# Designing a minibinder against an SRPBCC family protein

The target is an SRPBCC family protein from Bacteroidota.

Target sequence: MENSKKITTETVFVNASKQVVWDILFHRFGETYLYNPNIEGSHKTNGRQGEIGCERECSIDKKTNIKERIVKAEEFKSVTIDIIGGNMPMVKEMQVIMNIESVSANQTKVSITAFYTTKPSFMAGLVKGMFKKMLFGVLIGLKYYLETGKPVTKKSFKPISAKYKMLHGNQAFAA

Starting binder sequence: DDYSEEEIRAFLRLALRFVFEDVEDDEEAEELIDDIADESEDLDDDQRERRREALREFVRNGGDDESMERAIEVLLEIA

Structure prediction before any mutation:
Amino acid sequence: MENSKKITTETVFVNASKQVVWDILFHRFGETYLYNPNIEGSHKTNGRQGEIGCERECSIDKKTNIKERIVKAEEFKSVTIDIIGGNMPMVKEMQVIMNIESVSANQTKVSITAFYTTKPSFMAGLVKGMFKKMLFGVLIGLKYYLETGKPVTKKSFKPISAKYKMLHGNQAFAA
Amino acid sequence: DDYSEEEIRAFLRLALRFVFEDVEDDEEAEELIDDIADESEDLDDDQRERRREALREFVRNGGDDESMERAIEVLLEIA
Repeated sequence: MENSKKITTETVFVNASKQVVWDILFHRFGETYLYNPNIEGSHKTNGRQGEIGCERECSIDKKTNIKERIVKAEEFKSVTIDIIGGNMPMVKEMQVIMNIESVSANQTKVSITAFYTTKPSFMAGLVKGMFKKMLFGVLIGLKYYLETGKPVTKKSFKPISAKYKMLHGNQAFAA
Repeated sequence: DDYSEEEIRAFLRLALRFVFEDVEDDEEAEELIDDIADESEDLDDDQRERRREALREFVRNGGDDESMERAIEVLLEIA
């Protein structure tokens, strides 16, 4: 990836086992709409759920989508996802790694590492800010969904995120 | 392939609205502004400060269209 940059989110703690977290991230790959606040919907488009090579389409809005594929998985540790298509500007050269680590039988740490390119360079800061917010939002949504059983939507995410920030502070990323 | 100016401006509008959406805390807003203004290695101190000022105006005006367009023009001013 030419001119690639890397960001890693701060860790979010989820009161669920690593098996529960792994299930939604890997075995239920097409169901990311349940926790991802940045999209209106998602569904599996190719491959089998729970396998490397499984693909999903995520609808950002009525006219905008992204297509993603699992390219690597280390059971109970990480899922690596490539953006393989779609029509959203500036996201076509992005790879996302969902990291998890068990803290206890019923608590799991989660974080996201992303690799992306920025062209032209003057947009680097804005793109970084946008991705930081989007990616950390996924983790907040994941925590909410797994702890409450209630899906996250764009509408419902605002109060969810506000409560998280009140309880845990505003810093989402390592410096 | 390179993006057209129209595509870049459309992206900047979307990104500015998204990044600053629901930012209610002045300290949070300043951190975002600093990140955006300081990221590029090609800017001198005056250019960085112009970006900060334009982004602060955008935030102070509640993200209105006029201040957004002014911020976009400043962000596109590469030395």

All structures and effects on binding described here are computed rather than measured.

## Mutant 1

Can you tell me whether changing the binder's Phe18 to Arg and Asp35 to Glu loses or gains affinity relative to the starting design?

Result: Neither gain nor loss is predicted, so the starting design remains the current lead.

Phe18, in helix 1, lies against the target's Met130, Lys133 and Met134. Arginine gives up Lys133 but still reaches both methionines and adds a hydrogen bond to target Asn38, so its long hydrocarbon stem may stand in for the ring. In helix 2, either acid at position 35 only grazes target Gly125.

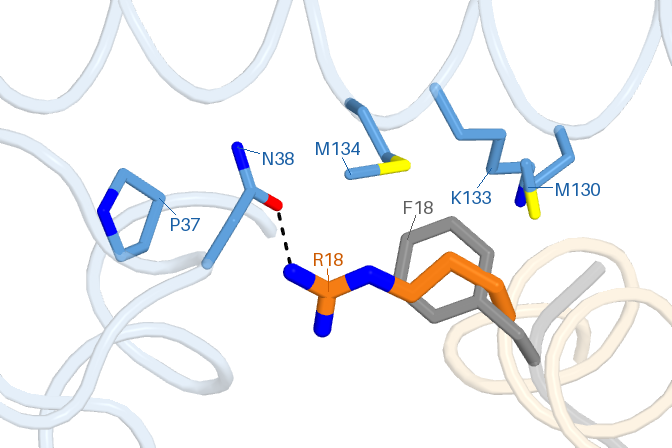
Phe18 to Arg, with the old side chain gray, the new one orange, and target residues including Asn38, Met130 and Met134 blue. Dashes in these pictures mark polar contacts in a single prediction; some don't hold up in repeat predictions, and the text doesn't count them.

## Mutant 2

If we change the binder's Ala15 to Lys and Glu28 to Leu, do we lose affinity?

Result: Yes, predicted affinity falls, and both substitutions are dropped.

In the current lead, Ala15 rests on target Leu126, and Glu28 in helix 2 forms a salt bridge with target Lys165. The mutant cannot be placed reliably on the target, so its contacts are unknown. A long, charged side chain beside a leucine could be responsible, as could removing the acid.

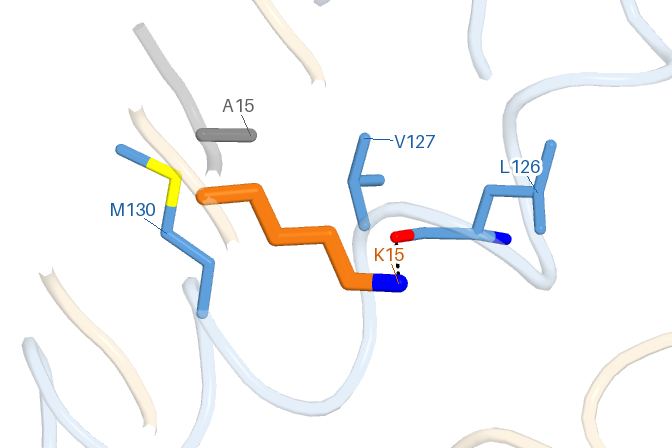
Ala15 to Lys, with target Leu126, Val127 and Met130.

## Mutant 3

Would you say that changing Ile8 to Pro and Arg51 to Lys makes this binder better or worse?

Result: Neither; predicted binding stays comparable, and the current lead stands.

Ile8 in helix 1 only brushes the target's Pro120, Phe122 and Met123, so proline has little contact to lose. Lys51 in helix 3 turns a marginal contact with Phe122 into a hydrogen bond to its backbone. Binder Asp42 gains a hydrogen bond to target Ser121, while binder Tyr3 leaves target Met90; these changes may cancel.

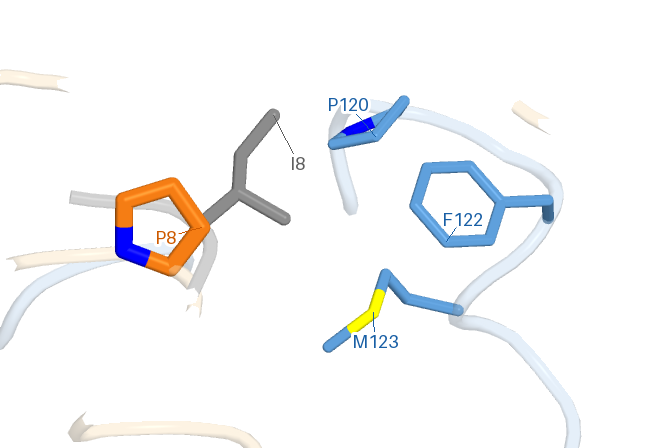
Ile8 to Pro, with target Pro120, Phe122 and Met123.

## Mutant 4

Should a binder carrying Phe20 to Tyr and Leu75 to Thr be considered a gain-of-binding mutant?

Result: No, the predicted effect is neutral, and neither substitution is kept.

Both original residues are marginal to the interface. Tyr20 finds no lasting partner, while Thr75 in helix 4 settles against target Leu126. Perhaps offsetting that, binder Leu16 leaves Leu126, and binder Glu21 and Asp22 lose their polar links to target Lys133 and Lys158.

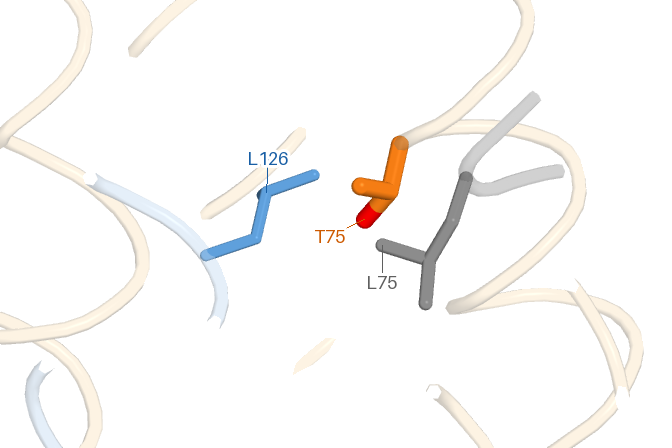
Leu75 to Thr, with target Leu126.

## Mutant 5

Does the binder lose or gain affinity when we change its Val19 to Ile and Ile36 to Val?

Result: It gains predicted affinity and becomes the current lead, carrying both substitutions forward.

Position 19 in helix 1 still meets the target's Leu126, Gly129 and Met130 and keeps its backbone hydrogen bond to Lys133. Position 36 in helix 2 still meets Leu126. One side chain grows by a carbon as the other shrinks, and binder Phe11 and Leu12 now reach Leu126 too. A better hydrophobic fit around that leucine seems likely, though neither substitution can be credited alone.

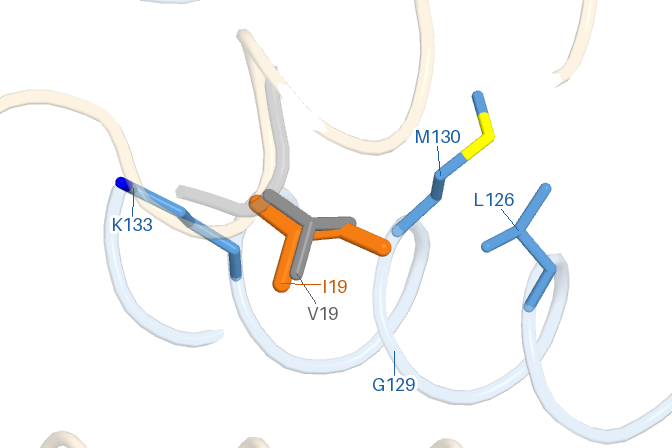
Val19 to Ile, with target Leu126, Gly129, Met130 and Lys133.

## Mutant 6

If we change the binder's Asp1 to Gly and Tyr3 to Phe, does affinity fall?

Result: Yes, it is predicted to fall, so we keep the current lead.

Both residues sit in the N-terminal loop. Glycine cannot make the salt bridge that Asp1 forms with target Lys119. Phe3 still touches target Met90, but loses tyrosine's hydrogen bond to the Met90 backbone and its contact with target Pro120. These interactions may help tether a flexible chain end.

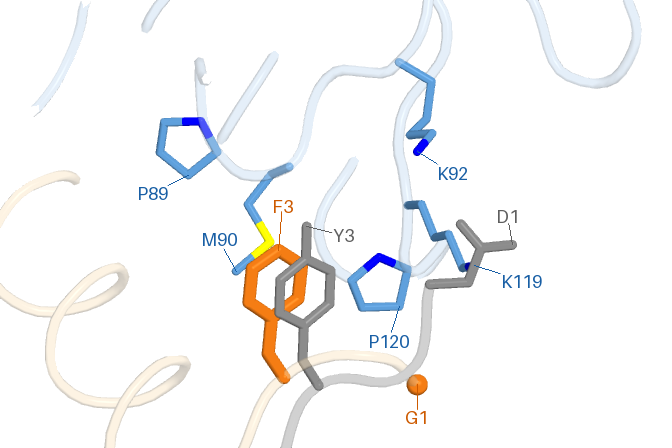
Tyr3 to Phe and Asp1 to Gly, with target Met90, Lys119 and Pro120.

## Mutant 7

Could you judge whether Phe18 to Val with Glu28 to Lys makes this binder better or worse?

Result: A worse binder is predicted, and the pair is set aside.

The short Val18 keeps target Met130 but loses Lys133 and Met134. Glu28 pairs with target Lys165 and lies against Asn170, whereas Lys28 holds neither, plausibly because like charges repel. Either loss could account for the outcome.

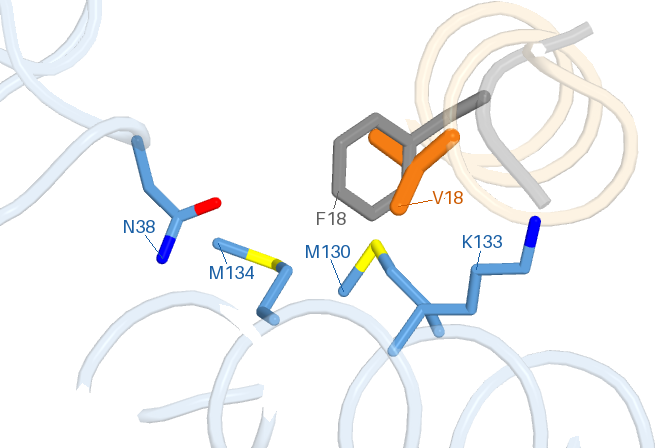
Phe18 to Val, with target Met130, Lys133 and Met134.

## Mutant 8

Should Ala15 to Ser, Phe18 to Gln, Glu31 to Arg and Asp35 to Ala, made together in the binder, count as a gain of binding?

Result: No, the mutant loses predicted binding and is not kept.

Ser15 and Gln18 both stay on target Met130, but the first loses Leu126 and the second Met134. In helix 2, the salt bridges from Glu31 and Asp35 to target Lys132 disappear. Hydrophobic packing and charge pairing erode together, so we cannot apportion the cost.

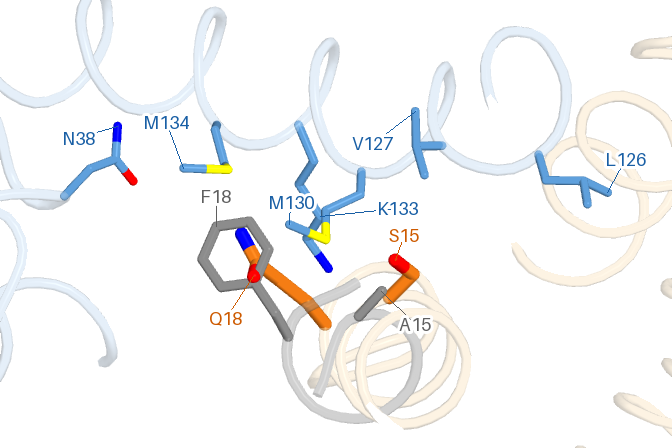
Phe18 to Gln and Ala15 to Ser, with target Leu126, Met130 and Met134.

## Mutant 9

Can you tell me whether the binder loses or gains affinity with Ala15 to Asn, Glu31 to Pro, Asp35 to Ser and Leu76 to Trp?

Result: Neither gain nor loss is computed, and the current lead is unchanged.

The salt bridges to target Lys132 vanish again, and binder Tyr3 loses its hydrogen bond to target Met90. However, Asn15 keeps target Met130 and hydrogen-bonds to the Leu126 backbone, while Trp76 in helix 4 lies against target Phe122, which leucine only skims. Either the new contacts compensate or the lost ones matter little.

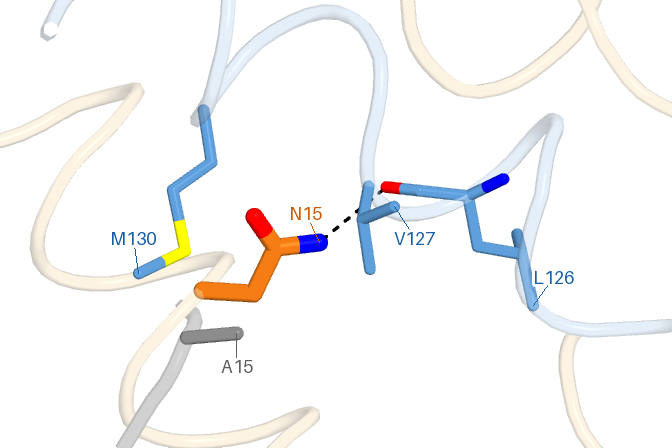
Ala15 to Asn, with target Leu126, Val127 and Met130.

## Mutant 10

If we change the binder's Phe18 to Met and Ile19 to Trp, do we lose affinity?

Result: Yes, modelled affinity falls, and neither substitution goes forward.

The binder shifts on the target. Met18 keeps only target Met130, losing Lys133 and Met134, and Trp19 keeps only Leu126, losing Gly129 and Met130. Neither retains its backbone hydrogen bond to Lys133. Tryptophan may be too bulky for a site that accepts valine and isoleucine.

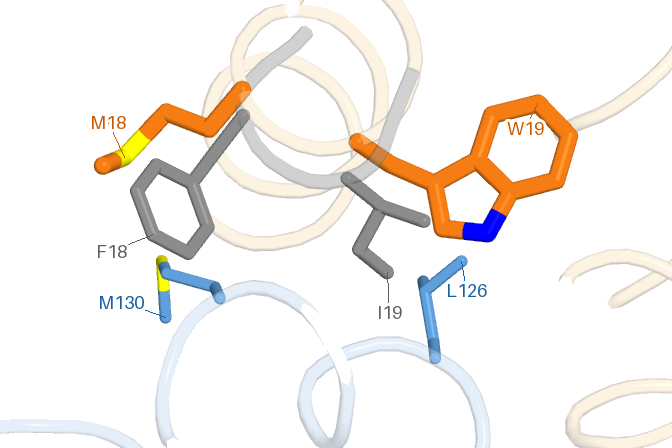
Ile19 to Trp and Phe18 to Met, with target Leu126 and Met130 and the old binder superimposed on the new pose.

## Mutant 11

Would Tyr3 to Met together with Leu76 to Phe make this binder better or worse?

Result: Worse, by prediction, so the current lead stays.

Met3 touches target Met90 but, like phenylalanine earlier, lacks the hydrogen bond to its backbone and the contact with Pro120. Phe76 makes no persistent contact in return. This suggests that hydrophobicity alone does not replace tyrosine, although position 3 again changes alongside another.

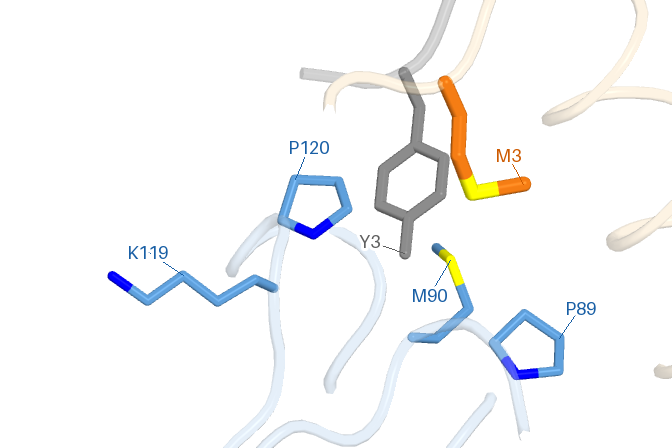
Tyr3 to Met, with target Pro89, Met90, Lys119 and Pro120.

## Mutant 12

Is a binder with Asp25 to Thr and Glu28 to Arg a gain-of-binding mutant?

Result: No, it is predicted to lose binding, and we discard it.

Thr25, in the loop before helix 2, loses aspartate's hydrogen bond to target Asn170. Arg28 leaves both Lys165 and Asn170, and binder Glu31 also parts from target Lys132. Removing acids while adding a positive charge probably suits this lysine-rich surface poorly.

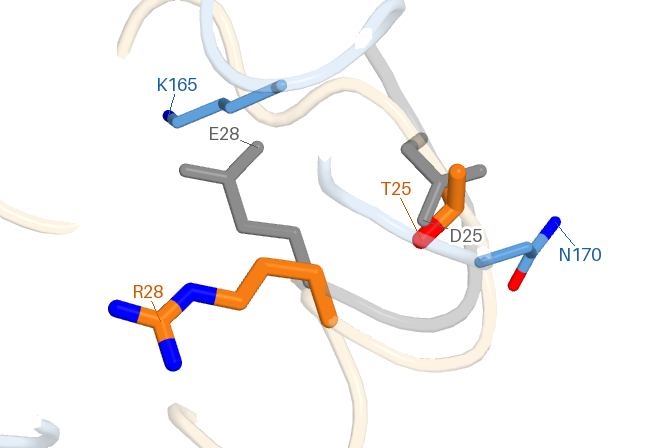
Glu28 to Arg and Asp25 to Thr, with target Lys165 and Asn170.

## Mutant 13

Relative to the current lead, does a binder with Glu28 to Arg and Asp35 to Gln lose or gain affinity?

Result: It loses predicted affinity and is not carried forward.

Arg28 again fails to engage target Lys165. Gln35 only skims target Lys128 and Lys132, without aspartate's salt bridge to the latter. Since mutant 9 tolerates losing that bridge, while every mutant lacking Glu28 fares worse, position 28 is the likelier cause.

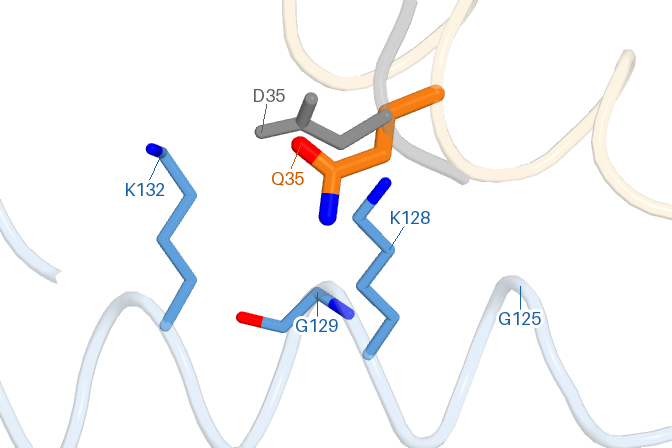
Asp35 to Gln, with target Gly125, Lys128, Gly129 and Lys132.

## Mutant 14

If we change the binder's Glu7 to Gln, Phe11 to Arg, Glu24 to Arg and Asp35 to Asn, do we lose affinity?

Result: Yes, predicted affinity falls steeply, and the current lead stands.

Phe11 in helix 1 nestles among the target's Pro89, Met90, Met123, Leu126 and Met130. Arginine keeps only Pro89 and Met90, and binder Ala15, Leu16 and Ile19 all come away from Leu126. Asn35 loses the salt bridge to target Lys132, while positions 7 and 24 hardly engage before or after. A charge in the hydrophobic center is the most plausible cause, though it is not tested alone.

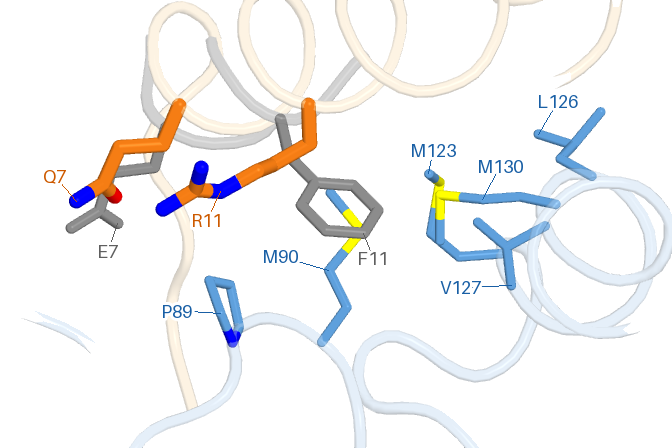
Phe11 to Arg and Glu7 to Gln, with target Pro89, Met90, Met123, Leu126 and Met130.

## Mutant 15

Could you assess whether Leu12 to Ala, Glu24 to Val, Glu27 to Ala and Glu39 to Asn make this binder better or worse?

Result: A better binder is predicted, and it becomes the current lead with all four substitutions.

Val24, in a loop, leans on target Lys165, where glutamate has no stable contact; a lysine's hydrocarbon stem can serve as a nonpolar partner. The other substitutions shed contacts. Ala12 only grazes target Met123 and Leu126, Ala27 loses a faint touch on Asn170, and Asn39 keeps Ala124 but gives up Gly125 and a salt bridge to Lys128.

Meanwhile, binder Ile8, Phe11 and Leu76 gain target Met123, Val127 and Phe122 respectively, although Phe11 leaves Leu126. The smaller Ala12 may let its neighbors settle, but the contacts do not single out a cause.

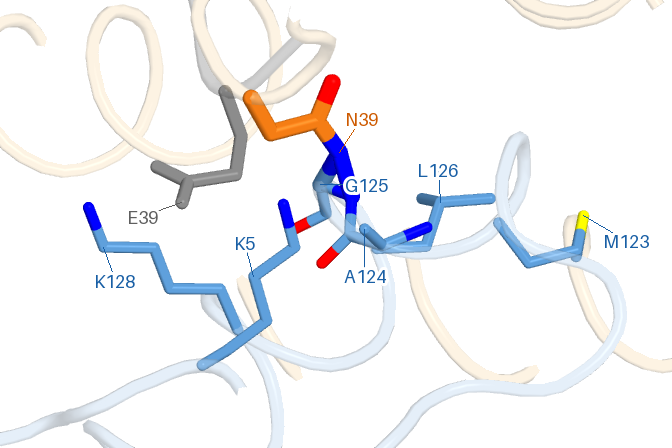
Glu39 to Asn, with target Ala124, Gly125 and Lys128.

## Mutant 16

Should we expect a gain of binding from changing the binder's Phe18 to Leu and Val36 to Gly?

Result: No, a large loss is predicted, and both substitutions are rejected.

Leu18 holds target Met130 but not Lys133 or Met134. Gly36 has no side chain to replace valine's packing against target Gly125 and Leu126, and glycine may also loosen helix 2. Weakening the contacts of both helices at once could explain the size of the drop.

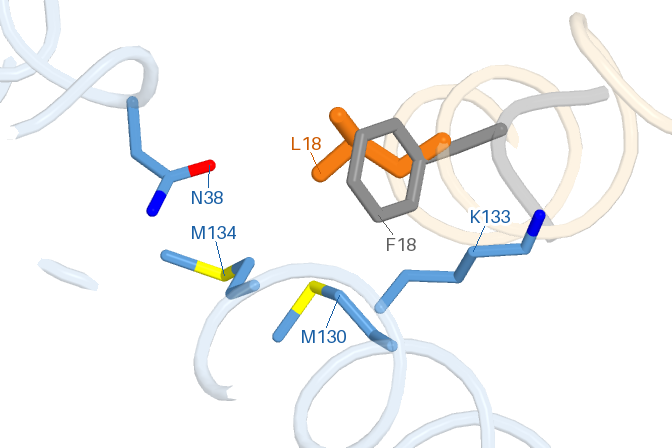
Phe18 to Leu, with target Met130, Lys133 and Met134.

## Mutant 17

Can you tell me whether changing the binder's Ile8 to Met and Phe18 to Ile loses or gains affinity?

Result: Neither gain nor loss is predicted, so the current lead is retained.

Met8 keeps target Phe122 and trades Met123 for Met90. Ile18 loses target Lys133, which binder Glu28 picks up in a salt bridge, but reaches both Met130 and Met134. Arginine does the same in mutant 1, whereas valine, glutamine, methionine and leucine all miss Met134 in mutants that fare worse. Reaching Met134 may therefore matter more than having a ring, although each case includes other substitutions.

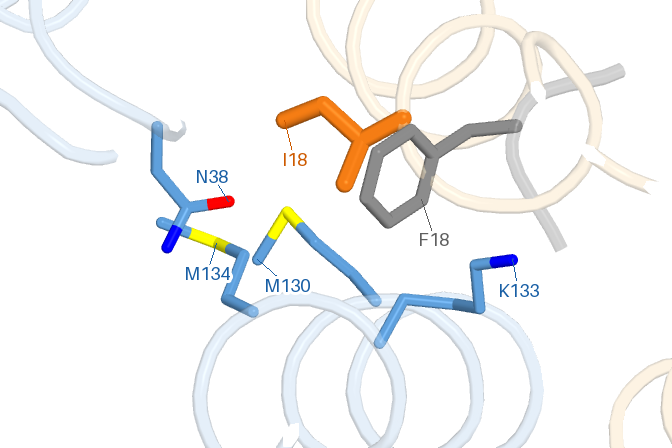
Phe18 to Ile, with target Met130, Lys133 and Met134.

## What this target wants from a binder

The best design is mutant 15, predicted to bind far better than the start. It combines Val19 to Ile and Ile36 to Val with Leu12 to Ala, Glu24 to Val, Glu27 to Ala and Glu39 to Asn.

Final binder sequence: DDYSEEEIRAFARLALRFIFEDVVDDAEAEELIDDVADNSEDLDDDQRERRREALREFVRNGGDDESMERAIEVLLEIA

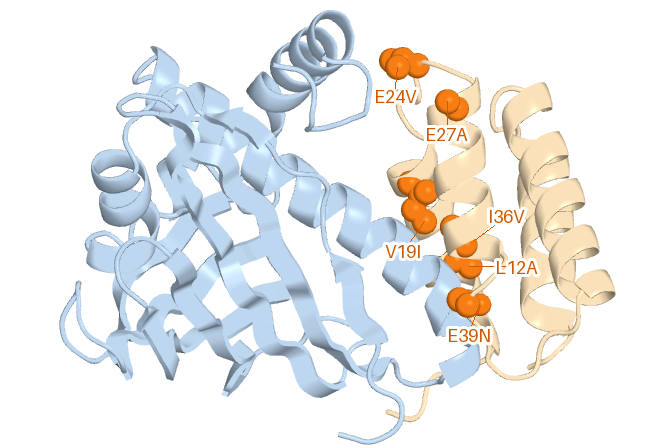
The final complex, with the target pale blue, the binder pale orange, and side chains that differ from the start as orange spheres.

The predictions favor a closely fitted hydrophobic face against the target's helical stretch from Phe122 to Met134. On the binder, that means phenylalanine at 11, a side chain at 18 that spans target Met130 and Met134, and modest branched residues, Ile19 and Val36, around target Leu126. Binder Ala15, Leu16 and Leu75 also surround that leucine, Ile8 and Leu76 cover target Phe122, and alanine suffices at position 12.

Around this center, the predictions favor tyrosine at binder position 3, against target Met90 and Pro120, and acids facing the target's lysines, most consistently Glu28 opposite Lys165. Binder Asp1 may help too, while the acids at 31, 35 and 39 appear more replaceable.

Because the substitutions come in groups, the cautions are inferences. The predictions favor binders that avoid a positive charge at 11 or 28, great bulk at 19, glycine at 36, and any side chain at 18 that falls short of target Met134.